Student: Which surface does this nanobody cover on its target, the C-terminal domain of the RNA polymerase alpha chain from an unclassified Lachnospiraceae bacterium?

The target sequence is MINLNENVTREMNKYLDGITIEDIIIILHQNKKTFHYQVMLTNEQLKQDIEVLDLSTRAYNCLKRGGYHNLGSLVNGVYTKNGESSKRQLKRIHNLGANSADEILIKLMNYQFMNLPNSRKKAYMDNILKMNFEVI

The starting nanobody is QVQLQESGGGLVQAGGSLRLSCAASGSPVSTSIMTWYRQAPGKQREWVATMLSAGRTYYASSVEGRFTLSRDNAKNTVYLQMNSLKPEDTAVYYCNLRKISASYWGQGTQVTVSS

A model of the two together, with the target as the first chain:
């Protein structure tokens, strides 16, 4: 079970009418090839240690052992040349399974969501969900 | 266990309307993500519209403003109201139900729009 902290949950509920965290998890888990989202991190954010994602000990340790110490290395290490993140590419990391890959992707998305201006939070999530309906 | 049955397809003139139904059994539509896809011969399957479990809807740009999703939880059924139909809407329309561990597909209903 992917657990979000109370601040993320409160912020999501404030801006995301008709979208539940369970819906997001269903969509993430069902994407067999590639979960699509936009990376909207500043250069300063890309320098942040992956600890800011509030990962489980298992997911955190898998990333650190793989050499993924900051958000920049994580994003670059799991994207294709055209900037898409891939659940499959995360699962190539040693001992990183499907549940940890889902956790990393949703918590990276939540980090971006929490750092957007309030006026853009709803549109960001709507766009991400819509992009992932178009992939089957 | 989970079964989906599409209905309401048929032949219609351009500019006309049809309402597709997707009757589900074995899982509530109200706790599921319900999606319509369509596939024309020789083409890839195309996303049409999605309703999230809490009722928020999304539409492909090609159908937005013309198609409307709705549901009747008491009948465990999702509807796709298709207005201002065009020949390019001709396809087999498939209903999809998503849950955390699995997704389910109906067998499809043919929609043919004549010019």
């Amino acid at each position: 079970m992917i657990n979000l902290n109370e601040n993320v949950t409160r912020e999501m509920n404030k801006y995301l009418d008709g979208i539940t965290i369970e819906d997001i998890i269903i969509i993430l888990h069902q994407n067999k090839k590639t979960f699509h989202y936009q990376v909207m991190l500043t250069n300063e954010q890309l320098k942040q240690d992956i600890e800011v994602l509030d990962l489980s000990t298992r997911a955190y340790n898998c990333l650190k052992r793989g050499g993924y110490h900051n958000l920049g290395s994580l994003v670059n290490g799991v994207y294709t040349k055209n900037g898409e993140s891939s659940k499959r590419q995360l699962k190539r990391i040693h001992n990183l399974g499907a549940n940890s890959a889902d956790e990393i992707l949703i918590k990276l998305m939540n980090y971006q969501f929490m750092n957007l201006p309030n006026s853009r939070k709803k549109a960001y999530m709507d766009n991400i969900l819509k992009m992932n309906f178009e992939v089957i | 266990q989970v079964q989906l049955q599409e209905s309401g397809g048929g032949l219609v003139q351009a500019g006309g309307s049809l309402r597709l139904s997707c009757a589900a059994s074995g899982s509530p539509v109200s706790t599921s993500i319900m999606t319509w896809y369509r596939q024309a011969p020789g083409k890839q399957r195309e996303w049409v519209a999605t309703m999230l479990s809490a009722g928020r809807t999304y539409y492909a740009s090609s159908v937005e403003g013309r198609f409307t999703l709705s549901r009747d939880n008491a009948k465990n059924t999702v509807y796709l109201q298709m207005n201002s139909l065009k020949p390019e809407d001709t396809a087999v329309y498939y209903c999809n139900l998503r849950k955390i561990s699995a997704s389910y597909w109906g067998q499809g209903t043919q929609v043919t729009v004549s010019s």

Tutor: Numbering each chain sequentially, it covers a helix carrying Asp23, Ile26, Ile27, His29 and Gln30, the preceding loop around Gly18, and a second helix carrying Asp126, Lys130 and Phe133. The binder's CDR1 and CDR3 meet the first helix, CDR2 spans the loop and both helices, and the framework lies against the target's C-terminal end. All structures and outcomes here are computed predictions, with no assay behind them.

Student: The starting design is our parent sequence. What happens with lysine in place of its Tyr58, glutamate in place of Tyr59 and serine in place of Lys99?

Tutor: The variant is much less likely to bind, by the model, and has no reliable placement. In the parent, Tyr58 hydrogen-bonds to the target's Asp126 and rests against Phe133, while binder residues 59 and 99 bond through their backbones. Losing the Tyr58 ring is a plausible cause, though nothing isolates it.

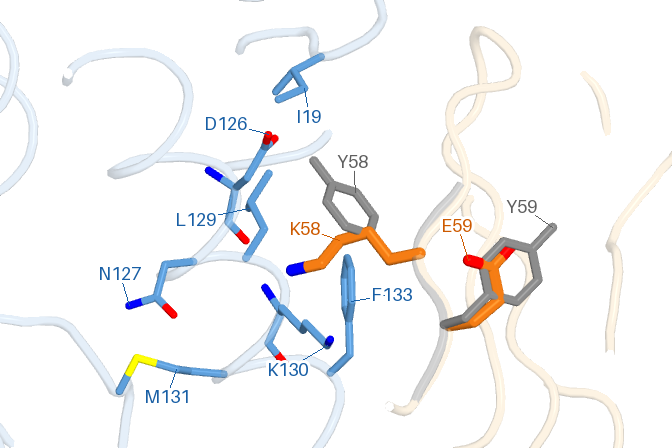
Lys58 and Glu59 laid onto the parent's pose near target Asp126, Lys130 and Phe133, with old side chains gray, new ones orange and target residues blue. Each close-up shows one of several predicted models, with close polar atoms joined by dashes; the description keeps to bonds found in a majority of the models.

Student: What about leucine in place of Thr50, leucine in place of Ile100 and histidine in place of Ala102?

Tutor: Predicted binding becomes far less likely. Leu50 still meets the target's Phe133, but the binder's Leu52 no longer does, perhaps through crowding. Leu100 lacks isoleucine's contacts with the first helix, and His102 gains a backbone bond to the target's Gln30 while Lys99 loses its own.

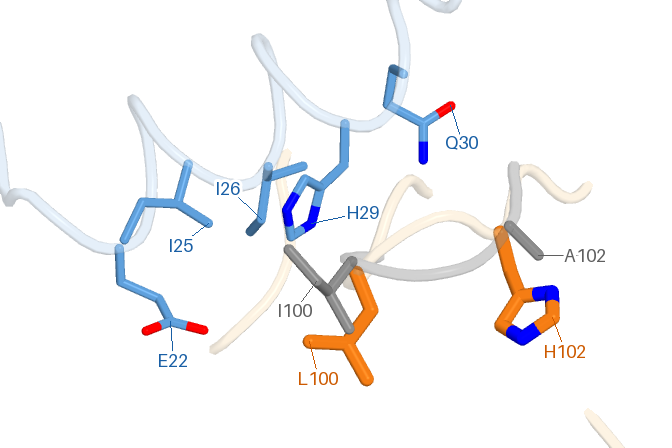
Leu100 and His102 beside target Ile26, His29 and Gln30.

Student: And phenylalanine in place of Ile33, histidine in place of Leu52 and glycine in place of Ala54?

Tutor: The model finds this much less likely to bind and cannot settle on a pose. Ile33 normally covers the target's Ile26 and Ile27, and Leu52 touches Ile19 and Phe133. Rigid rings may fit this hydrophobic patch poorly. Glycine also removes the methyl group facing the target's Gly18.

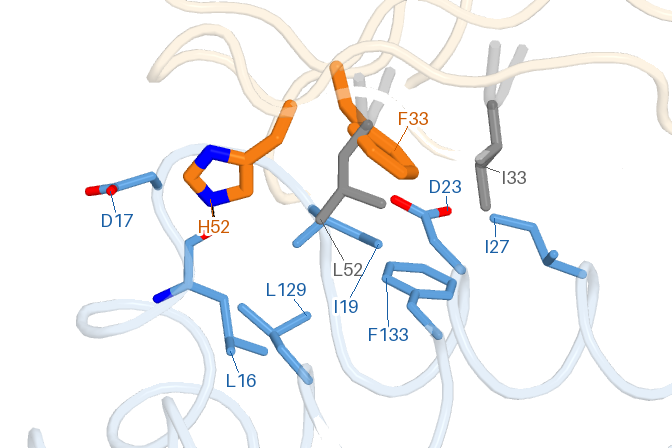
His52 and Phe33 with target Ile19, Asp23, Ile27 and Phe133.

Student: How does leucine in place of Ile100 fare with alanine in place of Ser103?

Tutor: That variant is more likely to bind, by the model, and becomes the parent sequence. Leu100 keeps the backbone bond to the target's Gln30 and the contacts with Ile26 and His29, trading Ile25 for Met1. Residue 103 only grazes Gln30 either way, so the contacts don't clearly explain the gain. Leu100 also appeared in a losing variant, suggesting that its companions mattered there.

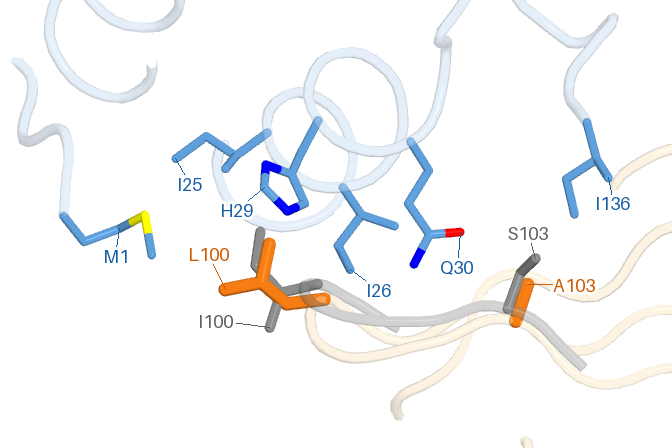
Leu100 and Ala103 with target Met1, Ile26, His29 and Gln30.

Student: Suppose we put tyrosine in place of Leu52 and serine in place of Tyr58?

Tutor: Binding is far less likely in the prediction. Tyr52 keeps leucine's partners and adds the target's Ile27, but Ser58 holds no lasting contact. Serine has a hydroxyl too, yet is probably too short to reach Asp126 or cover Leu129, Lys130 and Phe133 as tyrosine does.

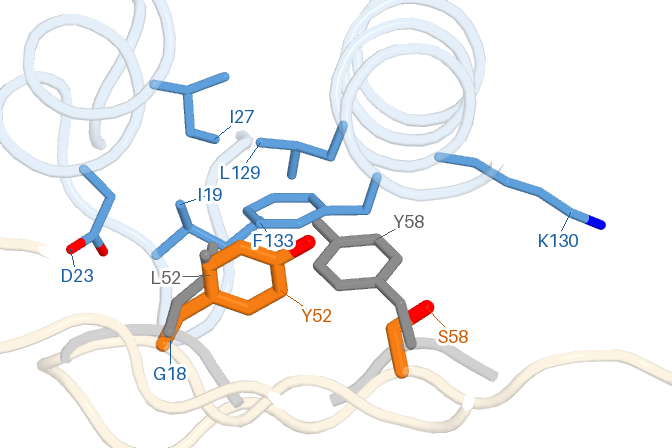
Tyr52 and Ser58 among target Ile19, Ile27, Lys130 and Phe133.

Student: What of serine in place of Leu52, asparagine in place of Ser53 and glutamate in place of Tyr59?

Tutor: By the model, it is much less likely to bind, and its position is uncertain. Serine cannot supply leucine's hydrophobic bulk between the target's Ile19 and Phe133, which may matter. The parent's Ser53 bonds to Asp23, but I can't tell whether asparagine would.

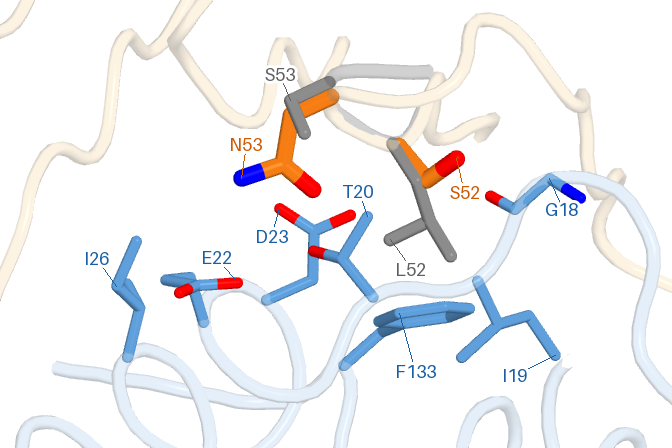
Ser52 and Asn53 laid onto the parent's pose near target Ile19, Asp23 and Phe133.

Student: Take valine in place of Ile33, glycine in place of Ala54 and leucine in place of Lys99.

Tutor: The predicted chance of binding is about the same, and the parent stays. Valine, branched like isoleucine, still meets the target's Asp23, Ile26 and Ile27. Gly54 only brushes Gly18 and Asp23. Leu99 keeps the bond to Gln30, as a backbone bond needs no particular side chain.

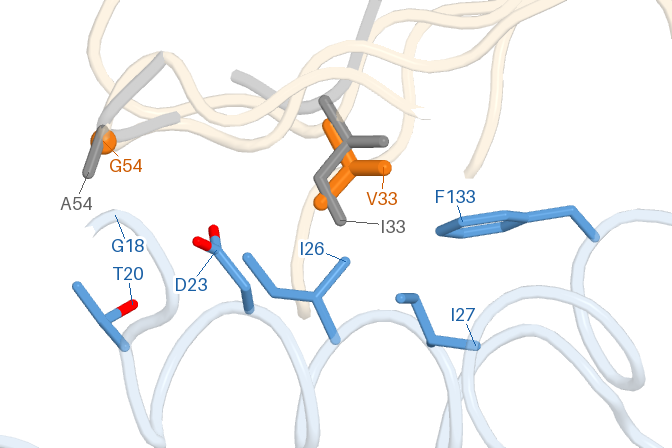
Val33 and Gly54 near target Gly18, Asp23, Ile26 and Ile27.

Student: And leucine in place of Ile33 with proline in place of Leu100?

Tutor: This is less likely to bind, by the model. Leu33 keeps the same partners. Pro100 retains the target's Ile26 and the Gln30 bond but loses Met1 and His29, so its shorter reach may be the cost.

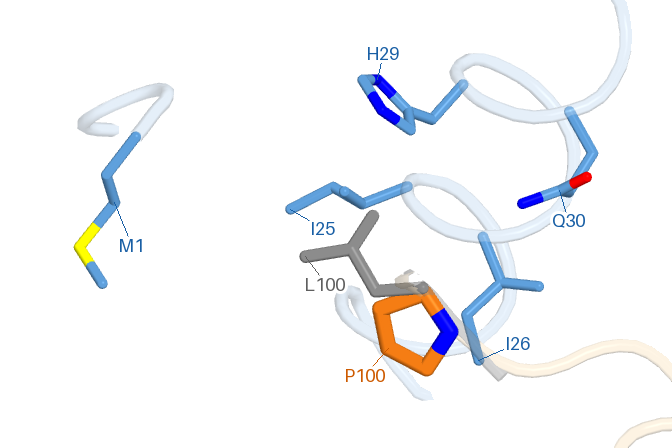
Pro100 beside target Met1, Ile26, His29 and Gln30.

Student: What follows from valine in place of Ile33, asparagine in place of Ala54 and lysine in place of Leu100?

Tutor: The model rates binding far less likely and offers no dependable pose. Val33 was tolerated earlier, so suspicion falls on the others. Lysine brings a charge where leucine met the target's Met1, Ile26 and His29, and asparagine adds bulk beside Gly18.

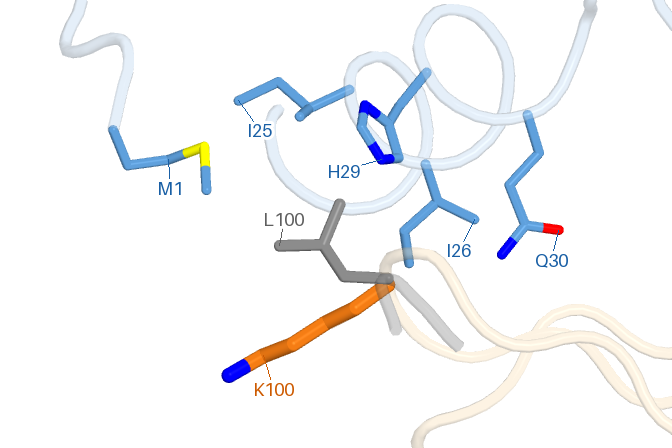
Lys100 laid onto the parent's pose near target Met1, Ile26 and His29.

Student: How about isoleucine in place of Tyr58 and leucine in place of Lys99?

Tutor: It comes out much less likely to bind. Ile58 touches the target's Leu129 and Lys130 but loses Phe133 and the Asp126 hydrogen bond. The binder's Ile33 and Arg98 now reach Phe133, without making up the loss. Since Leu99 was tolerated before, I infer that position 58 needs more than a hydrophobic side chain.

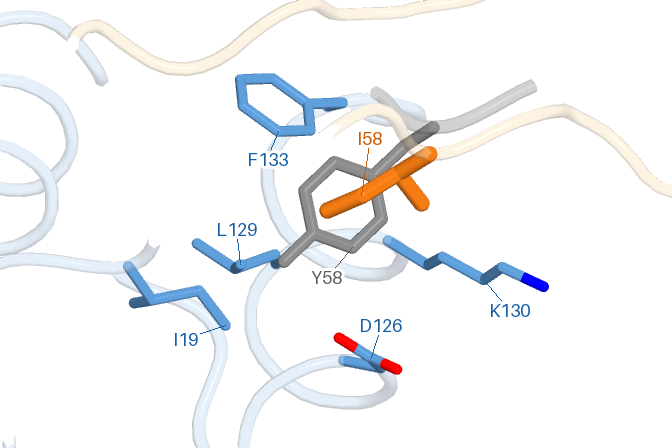
Ile58 with target Asp126, Leu129, Lys130 and Phe133.

Student: Consider leucine in place of Ser53, lysine in place of Arg56 and tryptophan in place of Leu100.

Tutor: By the model, this variant is more likely to bind, and it becomes the parent sequence. Leu53 gives up serine's side-chain bond to the target's Asp23, keeps the backbone bond, and lies against Glu22, Asp23 and Ile26. Lys56 loses Ile19 but preserves the Asp126 salt bridge and the bond to Asp17's backbone. Trp100 keeps His29 and Gln30 while losing Met1 and Ile26. Leucine's added packing may help, but no substitution can take sole credit.

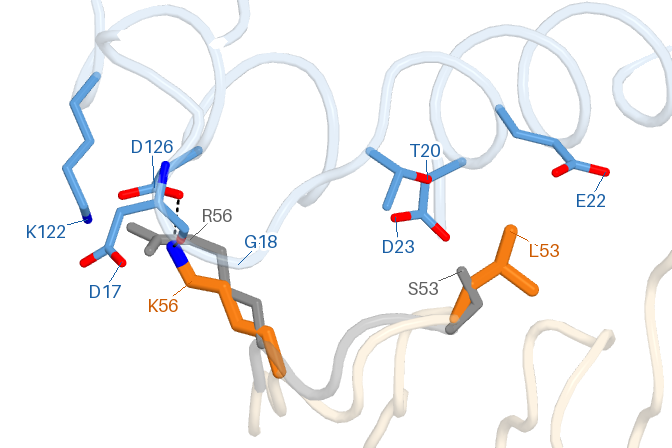
Lys56 and Leu53 with target Asp17, Glu22, Asp23 and Asp126.

Student: What about arginine in place of Lys56 and lysine in place of Trp100?

Tutor: Predicted binding is far less likely. The pose shifts, Lys100 loses the target's His29 and Gln30, and the binder's Ile33 leaves Asp23, Ile26 and Ile27. Arg56 still pairs with Asp126 and served in earlier parents, making Lys100 the likelier cause.

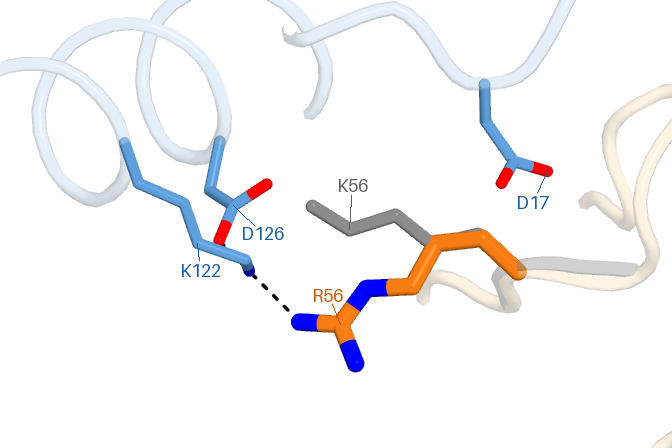
Arg56 near target Asp17, Lys122 and Asp126, with the parent laid onto the new pose.

Student: And arginine in place of Leu52, glycine in place of Tyr58 and serine in place of Arg98?

Tutor: The variant is much less likely to bind, by the model, with no trustworthy pose. Arg98 makes only glancing contact in the parent, whereas Leu52 and Tyr58 both cover the target's Phe133. Charging one and stripping the other of its side chain probably disrupts that patch.

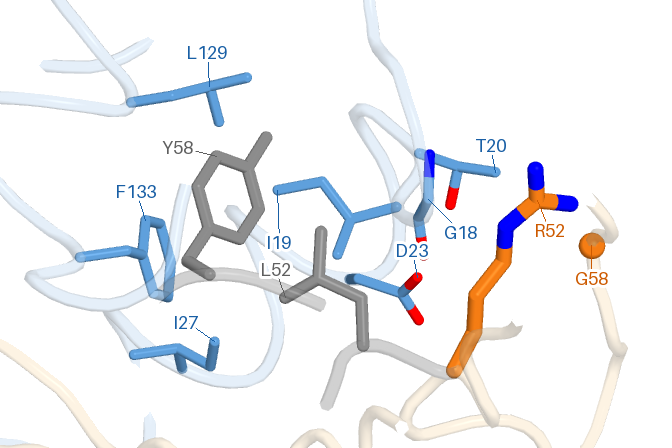
Arg52 and Gly58 with target Ile19, Asp23, Leu129 and Phe133.

Student: What happens with glycine in place of Arg98 and arginine in place of Ser101?

Tutor: The model makes binding less likely. Both original residues only skim the target. Arg101 gains a hydrogen bond to the target's Asn99, but the binder's Trp100 loses its backbone bond to Gln30. A more flexible CDR3 with glycine could explain that.

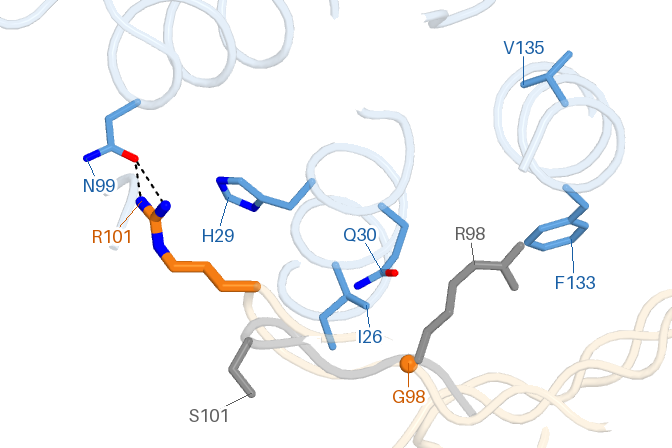
Gly98 and Arg101 near target Ile26, Gln30 and Asn99.

Student: Suppose we have glutamate in place of Thr50, phenylalanine in place of Leu52 and isoleucine in place of Arg98?

Tutor: It is far less likely to bind, by the model. The pose moves, and binder residues 37, 47, 50 and 52 all lose the target's Phe133, although Phe52 gains Ile27 and Ile98 settles against Gln30. Glutamate's charge probably sits poorly beside the Phe133 ring.

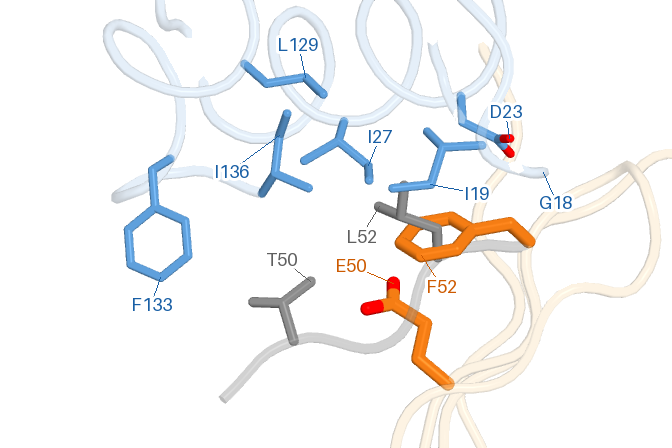
Phe52 and Glu50 with target Ile19, Ile27 and Phe133.

Student: How do valine in place of Thr50, histidine in place of Lys56 and leucine in place of Arg98 fare?

Tutor: Together they leave it less likely to bind in the prediction. Val50 keeps the target's Phe133, and Leu98 makes closer contact with Ile26, Ile27 and Gln30. His56, shorter and mostly neutral, loses the Asp126 salt bridge and the Asp17 bond, which may outweigh that packing. The binder's Trp47 also loses Lys130.

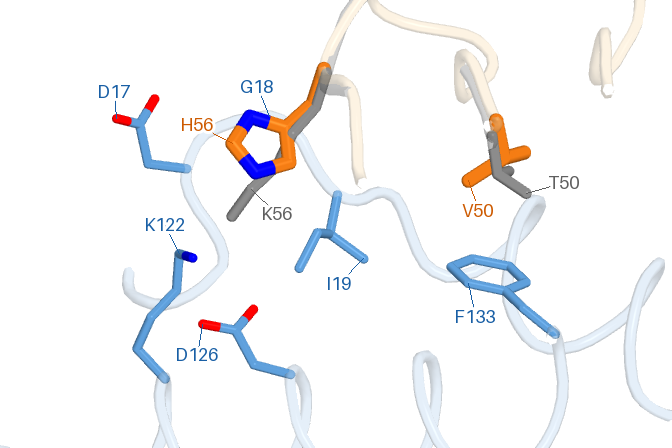
His56 and Val50 near target Asp17, Asp126 and Phe133.

Student: And serine in place of Tyr58, alanine in place of Tyr59 and glycine in place of Ser101?

Tutor: Binding is much less likely, by the model, and no clear pose emerges. Tyr59 and Ser101 hardly reach the target in this parent, so I suspect the loss of Tyr58's hold on Asp126, Lys130 and Phe133.

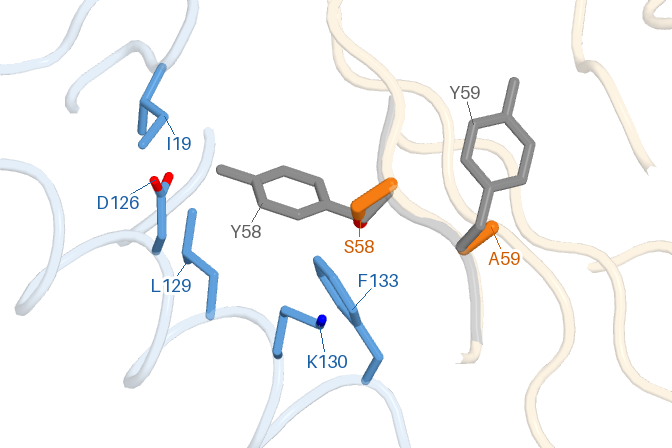
Ser58 and Ala59 laid onto the parent's pose near target Asp126, Lys130 and Phe133.

Student: Which design comes out best overall?

Tutor: The one carrying Leu53, Lys56, Trp100 and Ala103. It has a confidently predicted interface and is more likely to bind than the start, by the model.

Its sequence is QVQLQESGGGLVQAGGSLRLSCAASGSPVSTSIMTWYRQAPGKQREWVATMLLAGKTYYASSVEGRFTLSRDNAKNTVYLQMNSLKPEDTAVYYCNLRKWSAAYWGQGTQVTVSS

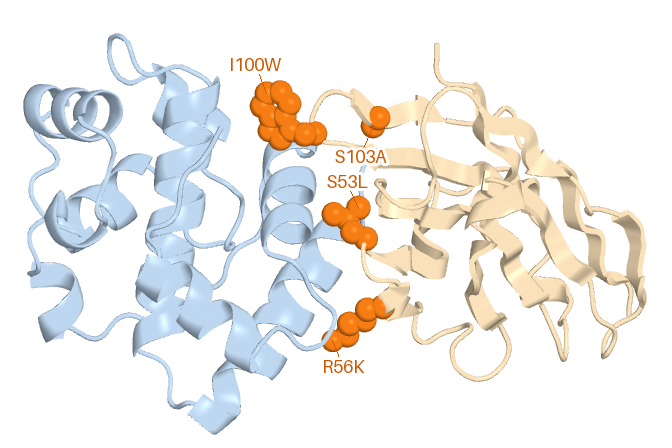
The final complex, with the target pale blue, the binder pale orange and side chains that differ from the start as orange spheres.

Student: So what does this target want from a binder?

Tutor: The predictions favor covering the target's Phe133 with the binder's Trp47, Thr50, Leu52 and Tyr58. Tyrosine at 58 offers both a ring and a hydroxyl for Asp126, and every variant replacing it or Leu52 fares far worse. They also favor lysine or arginine at 56 for Asp126 and the Asp17 backbone, and isoleucine or valine at 33 over Ile26 and Ile27. Leucine suits 53 beside Asp23, and leucine or tryptophan suits 100 against His29, with the backbone bonded to Gln30.

They disfavor charges at 50 and 52, rings or serine at 52, histidine at 56, and lysine or proline at 100. Since substitutions always come in groups, each of these preferences is an inference.